# Substitutions at an antibody interface with a MIP18 family-like protein

The target is a bacterial MIP18 family-like domain-containing protein.

Target sequence: MITEEQAREALKQVEDPEIGLNIIDLGLVYEIDIEGSTVSVRMTLTSPGCPVGPQLLGGAKRALEELEGVEQANIELTWEPFWTPERVVPEYRAILGF

Starting Fv, numbered sequentially along each chain: VH: QVQLQESGPGLVKPSETLSLTCTVSGFSVSKAILHWVRQAPGKGLEWLGVITHGGDTSYNTPFTSRLTISVDTSKNQFSLKLSSVTAADTAVYYCAREKILVLAHWGQGTLVTVSS VL: EIVLTQSPDFQSVTPKEKVTITCRASQSVYFHLHWYQQKPDQSPKLLIKHISFLLSGIPSRFSGSGSGTDFTLTINSLEAEDAATYYCQQNFDLPLTFGQGTKLEIK

The predicted pose of the binder on its target:
Amino acid sequence: MITEEQAREALKQVEDPEIGLNIIDLGLVYEIDIEGSTVSVRMTLTSPGCPVGPQLLGGAKRALEELEGVEQANIELTWEPFWTPERVVPEYRAILGF
Amino acid sequence: QVQLQESGPGLVKPSETLSLTCTVSGFSVSKAILHWVRQAPGKGLEWLGVITHGGDTSYNTPFTSRLTISVDTSKNQFSLKLSSVTAADTAVYYCAREKILVLAHWGQGTLVTVSS
Amino acid sequence: EIVLTQSPDFQSVTPKEKVTITCRASQSVYFHLHWYQQKPDQSPKLLIKHISFLLSGIPSRFSGSGSGTDFTLTINSLEAEDAATYYCQQNFDLPLTFGQGTKLEIK
Repeated sequence: MITEEQAREALKQVEDPEIGLNIIDLGLVYEIDIEGSTVSVRMTLTSPGCPVGPQLLGGAKRALEELEGVEQANIELTWEPFWTPERVVPEYRAILGF
Repeated sequence: QVQLQESGPGLVKPSETLSLTCTVSGFSVSKAILHWVRQAPGKGLEWLGVITHGGDTSYNTPFTSRLTISVDTSKNQFSLKLSSVTAADTAVYYCAREKILVLAHWGQGTLVTVSS
Repeated sequence: EIVLTQSPDFQSVTPKEKVTITCRASQSVYFHLHWYQQKPDQSPKLLIKHISFLLSGIPSRFSGSGSGTDFTLTINSLEAEDAATYYCQQNFDLPLTFGQGTKLEIK
């Protein structure tokens, strides 16, 4: 049975390829829920107009399903709340110009 | 230093295909999010579309049937093709790079005139 | 599609005066509102991102404010070099859209 910590570590492999910052450090992952061999992630994007959205969502699903003990990953896209730059880990917040 | 430069024919006949290339330096198209924007003479800015490094595209609604944006990683270029052009497609065409959520870097623009 | 409406379309301004340009969005764009300057025969230049953040090298006389649907670009003491067309732009949702532009001229 995997842990939330293992799931978060896997999700750190999912990066915006232009920025080079992963979806965890960008603050895009809101919630991780684990039930047996199923991992459910509630996450967002910087906006609905994010052009790399499909790549990030698909990458998150693949990264979790590659973990031993995970049979299925469910990625829920949410806009509640909408992402803000304050969700970026502090050391990288200056990269976004906030 | 980051640079983008548009190139292509300045004159295109009605009903033909407008084809432009953006050559970039200072970054790799393989890791970039790249946009095309145009501006008809004396008019405002109109977004055409975007391509990601993975080849995913999104086009502005009026152009979905006529517009193709593509990337050539070996030449560090990306391109625009707009089919079935009319005089309404006469504009200055800009390529632009998205950097951290905004269109931070723009080419100088190239005028394309559609005329018989 | 999110429509951005700028006001005024055109303004003739005396140097050293304060200039205010507004941008109204047809729906909330949250903080995803940016301002560009375009001088004659030049490409657009990003001035302000995310409502109020000045890009490096942009004079401090430029400022941005607003929230949700109503946004303002302010030039606190107009210089002759500020004669240009100014555009707001949103990237909250696709398609990306620009305001129709505000042209500033020097009296």

All structures and binding effects described here come from computation rather than measurement.

## Contacts around target Pro17 and Ser47

The first mutant is VH H53M + VL H32D. VH His53 rests against target Pro17, while VL His32 hydrogen-bonds to the backbone of target Thr46 and touches Ser47 (residues without a VH or VL label belong to the target). Predicted binding worsens sharply, and the starting design remains the current lead. No reliable complex is modelled, so the loss cannot be traced to either substitution.

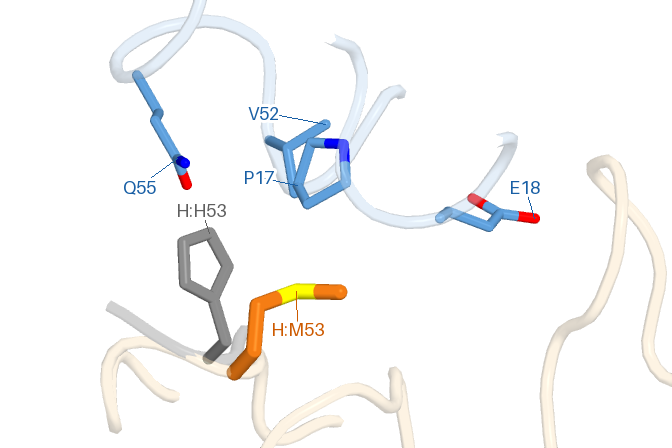
VH H53M beside Pro17, Glu18, Val52 and Gln55, with the old side chain gray, the new one orange and target residues blue. Only one of the repeated predictions is pictured each time, with dashes for its possible hydrogen bonds; the text goes by what most predictions agree on, which may be fewer bonds.

In VH E98Y + VL F92W, the original glutamate only grazes Glu18 and Pro51. The phenylalanine lies against Pro48 and Phe82, and its backbone hydrogen-bonds to Ser47 and Gly49. With this pair, the binder is predicted to grip about as well as before, and the lead stands. The tyrosine meets Glu18, and the tryptophan preserves its predecessor's contacts, suggesting room for a larger aromatic ring.

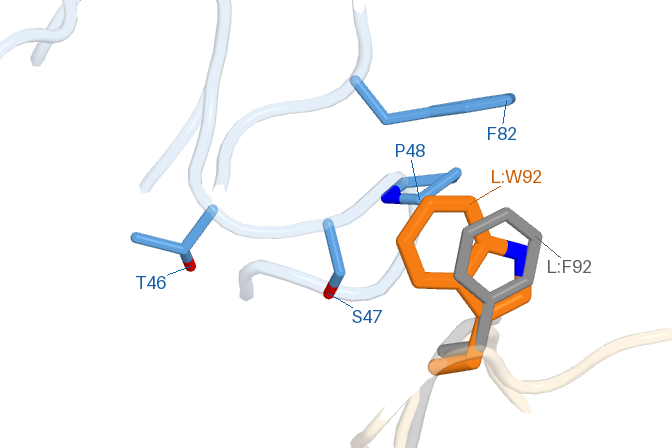
VL F92W with Thr46, Ser47, Pro48 and Phe82.

VL H50Y + VL F92I replaces the same phenylalanine and a histidine that contacts Phe98. This mutant is predicted to bind far less strongly than the current lead. It yields no dependable structure, although a β-branched isoleucine may be a poor substitute for a flat ring against Pro48 and Phe82.

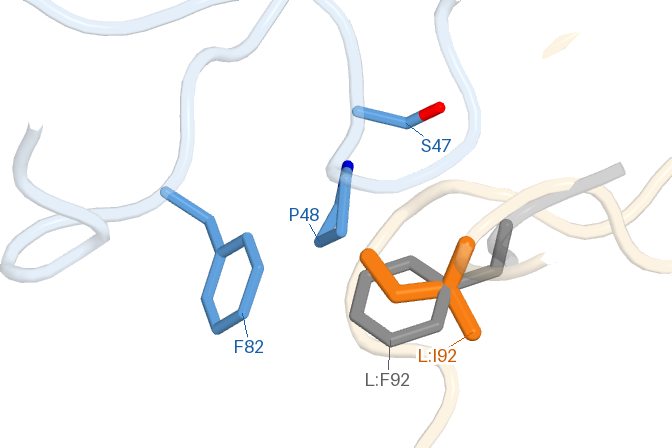
VL F92I with Ser47, Pro48 and Phe82.

## The surface around Thr46 and Trp83

Next, VH L101S + VL F31N alters a leucine touching Thr46 and a phenylalanine lying against Trp83 and Pro85. Computed binding is greatly diminished. The binder cannot be placed with confidence, plausibly because two hydrophobic side chains have become smaller and polar.

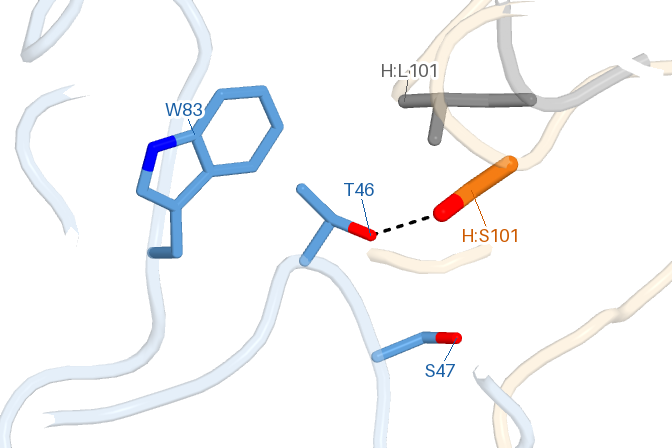
VH L101S with Thr46, Ser47 and Trp83.

VH G54Q + VL H32S changes a glycine at the fringe of Gln55 and the histidine that engages Thr46 and Ser47. Predicted affinity falls steeply. Without a credible complex, the cost of adding bulk at the glycine cannot be separated from that of shortening the histidine.

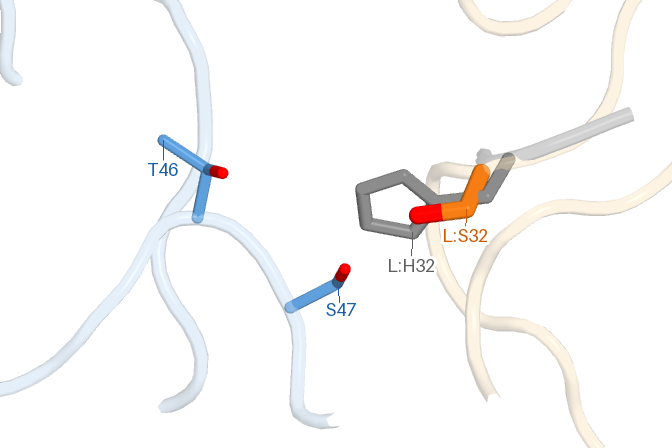
VL H32S with Thr46 and Ser47.

VH E98Y + VL F31N revisits the glutamate near Glu18 and the ring against Trp83 and Pro85. The pair compromises predicted affinity. The tyrosine again meets Glu18, but the asparagine only brushes Pro85, and VH Lys99 loses its salt bridge to Glu18. Because the tyrosine is tolerated in another pairing, the missing aromatic packing is the likelier cause.

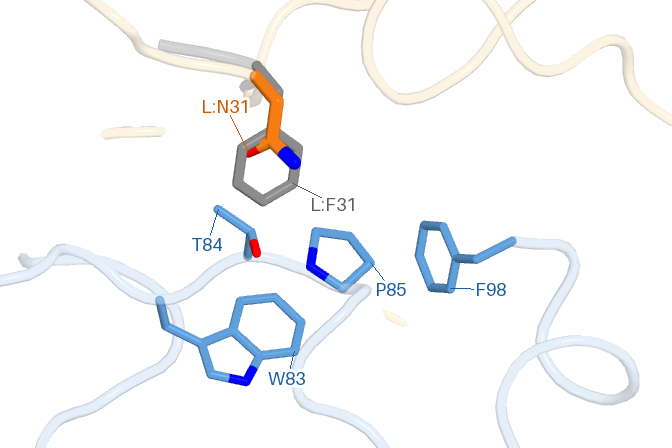
VL F31N with Trp83, Thr84, Pro85 and Phe98.

## Packing at Pro51 and the target phenylalanines

In VH I33K + VL Y30W, the outgoing isoleucine covers Pro51 and Val52, and the tyrosine contacts Phe82. Modelled binding becomes much worse. No trustworthy arrangement emerges, and placing a charge against a nonpolar patch is a reasonable explanation, though the bulkier tryptophan may contribute.

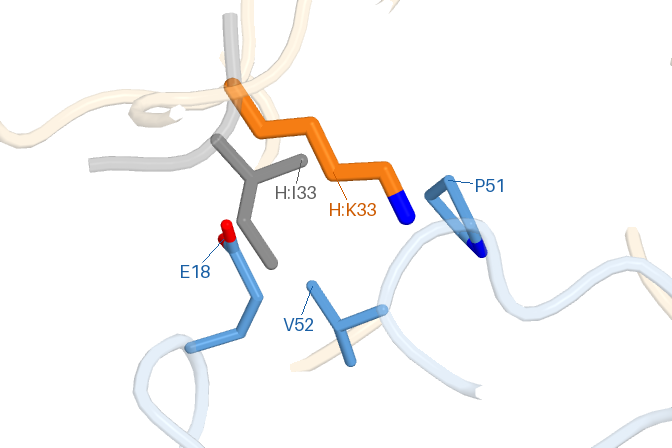
VH I33K with Glu18, Pro51 and Val52.

VH E98Y + VL Y30V changes the glutamate bordering Glu18 and Pro51 together with the tyrosine on Phe82. With these substitutions, the binder is predicted to grip better, and it becomes the current lead. VH Tyr98 settles against Glu18, and VL Val30 still reaches Phe82, suggesting that this contact needs no ring. However, the VH Lys99 salt bridge disappears, as does packing by VH Val50 on Pro51 and VH Thr52 on Val52, so the contacts do not fully explain the gain.

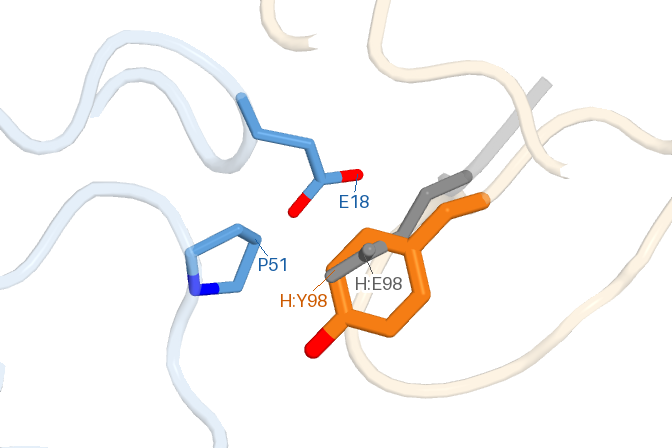
VH E98Y with Glu18 and Pro51.

On this background, VH T52L + VL H50L replaces residues touching Pro51 and Phe98, respectively. The mutant is expected to bind far more weakly than the current lead. Both leucines keep those partners, and VL Lys49 even gains a hydrogen bond to the Leu96 backbone, leaving the loss unexplained.

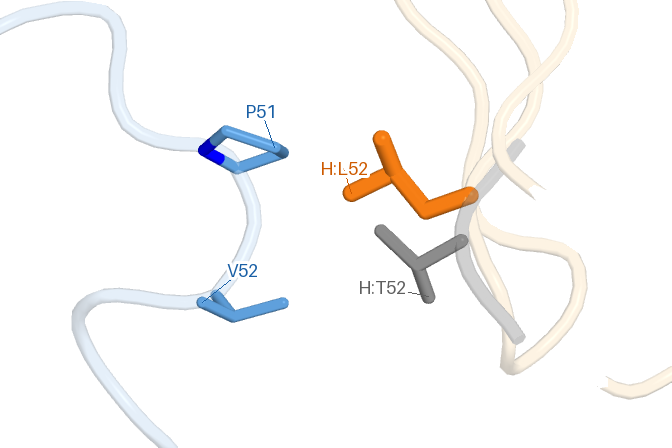
VH T52L with Pro51 and Val52.

VH T52I + VH L101Y alters the same threonine and a leucine that now contacts Thr46, Trp83 and Phe98. Predicted binding is diminished. The isoleucine adds Val52, while the tyrosine hydrogen-bonds to Asp16 and reaches Ile19 but gives up Trp83. A large polar ring may fit this site poorly, or the threonine may be hard to replace.

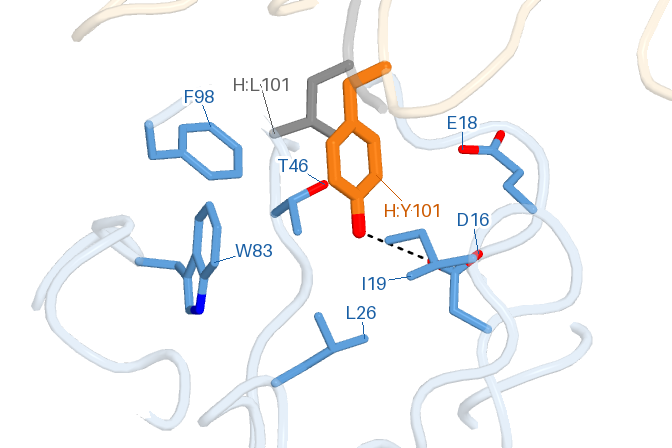
VH L101Y with Asp16, Ile19, Thr46, Trp83 and Phe98.

## Gly49, Gln55 and their neighbours

VH G54V + VL L96Y changes two residues that have no persistent contact with the target. Predicted affinity rises, and both substitutions enter the current lead. The valine leans on Gln55, and the tyrosine hydrogen-bonds to the Gly49 backbone. Gln55 also exchanges a hydrogen bond with VH His53 for one with VH Asp56. Engaging previously idle positions probably accounts for the gain.

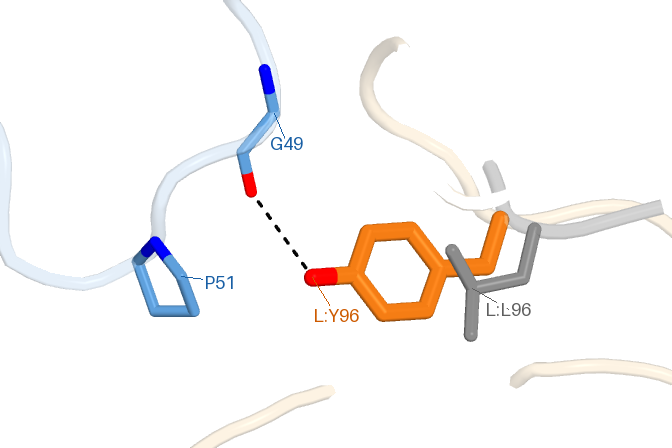
VL L96Y with Gly49 and Pro51.

In VH H35Y + VL L94Y, the old side chains only skim Pro51 and Gly49, respectively. The pair leaves predicted affinity about the same and is not retained. VL Tyr94 packs against Gly49 and hydrogen-bonds to its backbone, while VH Tyr35 stays marginal. The new bond may merely repay the cost of removing water from the polar groups.

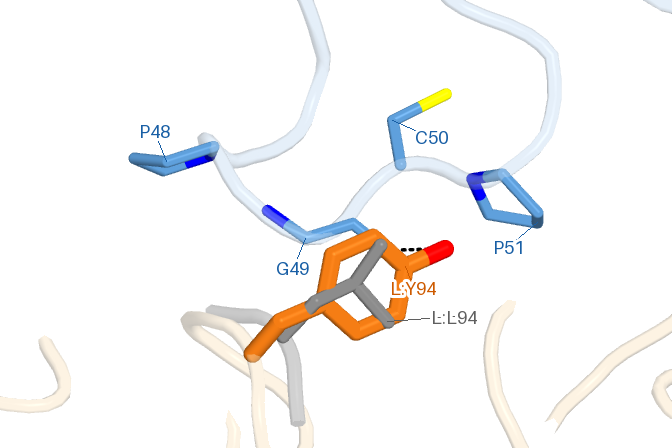
VL L94Y with Pro48, Gly49, Cys50 and Pro51.

VH D56T + VL H32N replaces the hydrogen-bond partners of Gln55 and the Thr46 backbone. Computed binding holds, and the lead is unchanged. Both bonds vanish, perhaps offset by new packing of VH His53 on Gln55 and VL Lys49 on Phe98. VL His32 therefore appears dispensable here, which cautions against blaming the earlier losses on its removal alone.

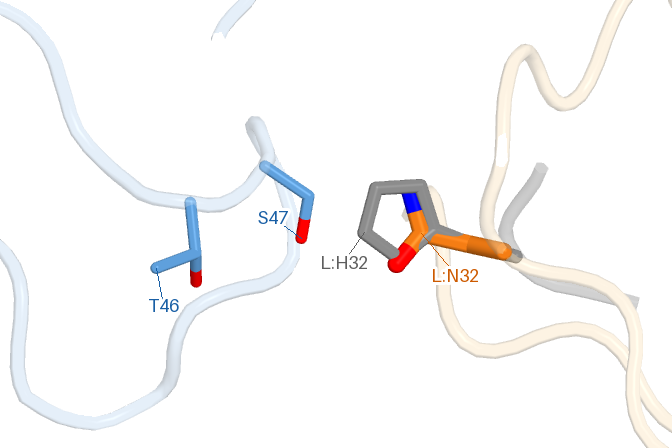
VL H32N with Thr46 and Ser47.

## CDR-H3 and the Glu18 loop

VH K99L + VL H50F exchanges a lysine now scarcely touching Glu18 and the histidine on Phe98. Modelled binding is essentially unaffected, and neither substitution is kept. The leucine remains peripheral and the phenylalanine maintains the Phe98 contact, although VH Leu101 loses its own. The lysine's charge seems to matter little in this background.

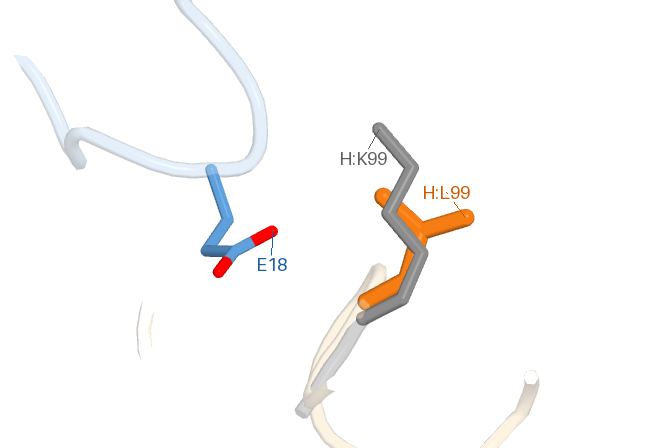
VH K99L with Glu18.

In VH I100L + VL L94F, the original isoleucine contacts Leu96 and hydrogen-bonds through its backbone to Glu18, while VL Leu94 hardly reaches Gly49. The mutant is predicted to bind more strongly than the current lead and replaces it. VH Leu100 loses the hydrogen bond but spans Ile19 and Leu96, and VL Phe94 lies across Gly49, Cys50 and Pro51. Broader nonpolar packing is the likely benefit, though neither substitution is tested alone.

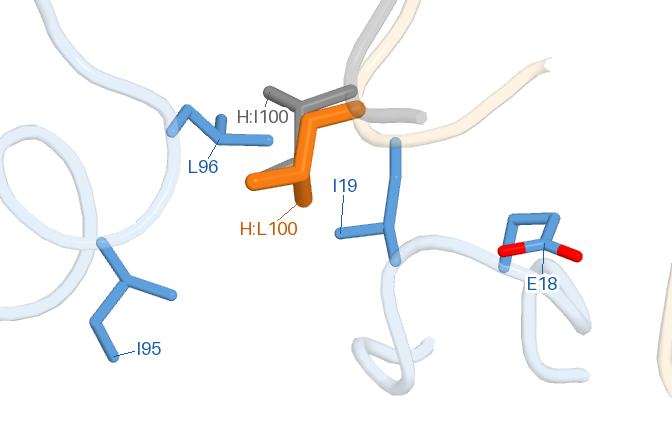
VH I100L with Glu18, Ile19, Ile95 and Leu96.

## The interface as a whole

The best design carries VH G54V + E98Y + I100L and VL Y30V + L94F + L96Y. It is predicted to bind far better than the starting Fv, with a confidently modelled interface.

Final sequence: VH: QVQLQESGPGLVKPSETLSLTCTVSGFSVSKAILHWVRQAPGKGLEWLGVITHVGDTSYNTPFTSRLTISVDTSKNQFSLKLSSVTAADTAVYYCARYKLLVLAHWGQGTLVTVSS VL: EIVLTQSPDFQSVTPKEKVTITCRASQSVVFHLHWYQQKPDQSPKLLIKHISFLLSGIPSRFSGSGSGTDFTLTINSLEAEDAATYYCQQNFDFPYTFGQGTKLEIK

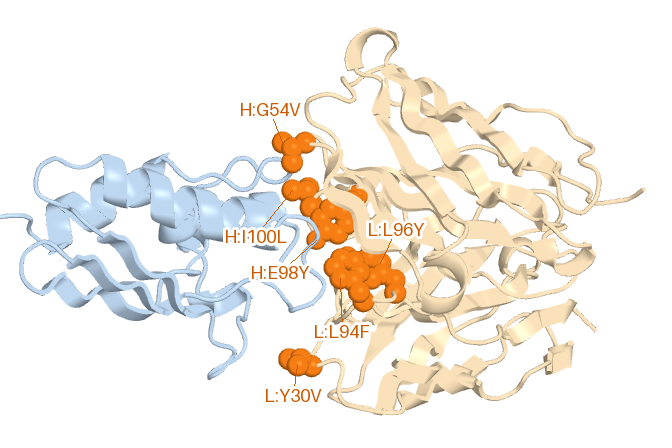
The final complex, with the target pale blue, the binder pale orange and the substituted side chains as orange spheres.

The predictions favor a binder that follows the target loop from Thr46 to Val52 with hydrogen bonds and aromatic packing. The backbones of VL Asn91 and VL Phe92 hold Ser47, VL Tyr96 bonds to the Gly49 backbone, and rings at VL 92 and VL 94 cover the prolines. On the neighbouring loop, VH Arg97 forms a salt bridge with Glu18. VH Lys99 regains its own in the final model, but appears replaceable.

Around these contacts, the preferred side chains are mostly nonpolar: VH Ile33 on Pro51 and Val52, leucines at VH 100 and VH 101 beside Ile19, VL Phe31 on Trp83 and Pro85, and a compact valine at VL 30 on Phe82. Histidine or phenylalanine at VL 50 suits Phe98.

The predictions argue against a charge at VH 33, polar replacements at VL 31 or VH 101, larger aliphatic residues for VH Thr52, isoleucine at VL 92, and leucine or tyrosine at VL 50. Each of these cautions is an inference from paired substitutions.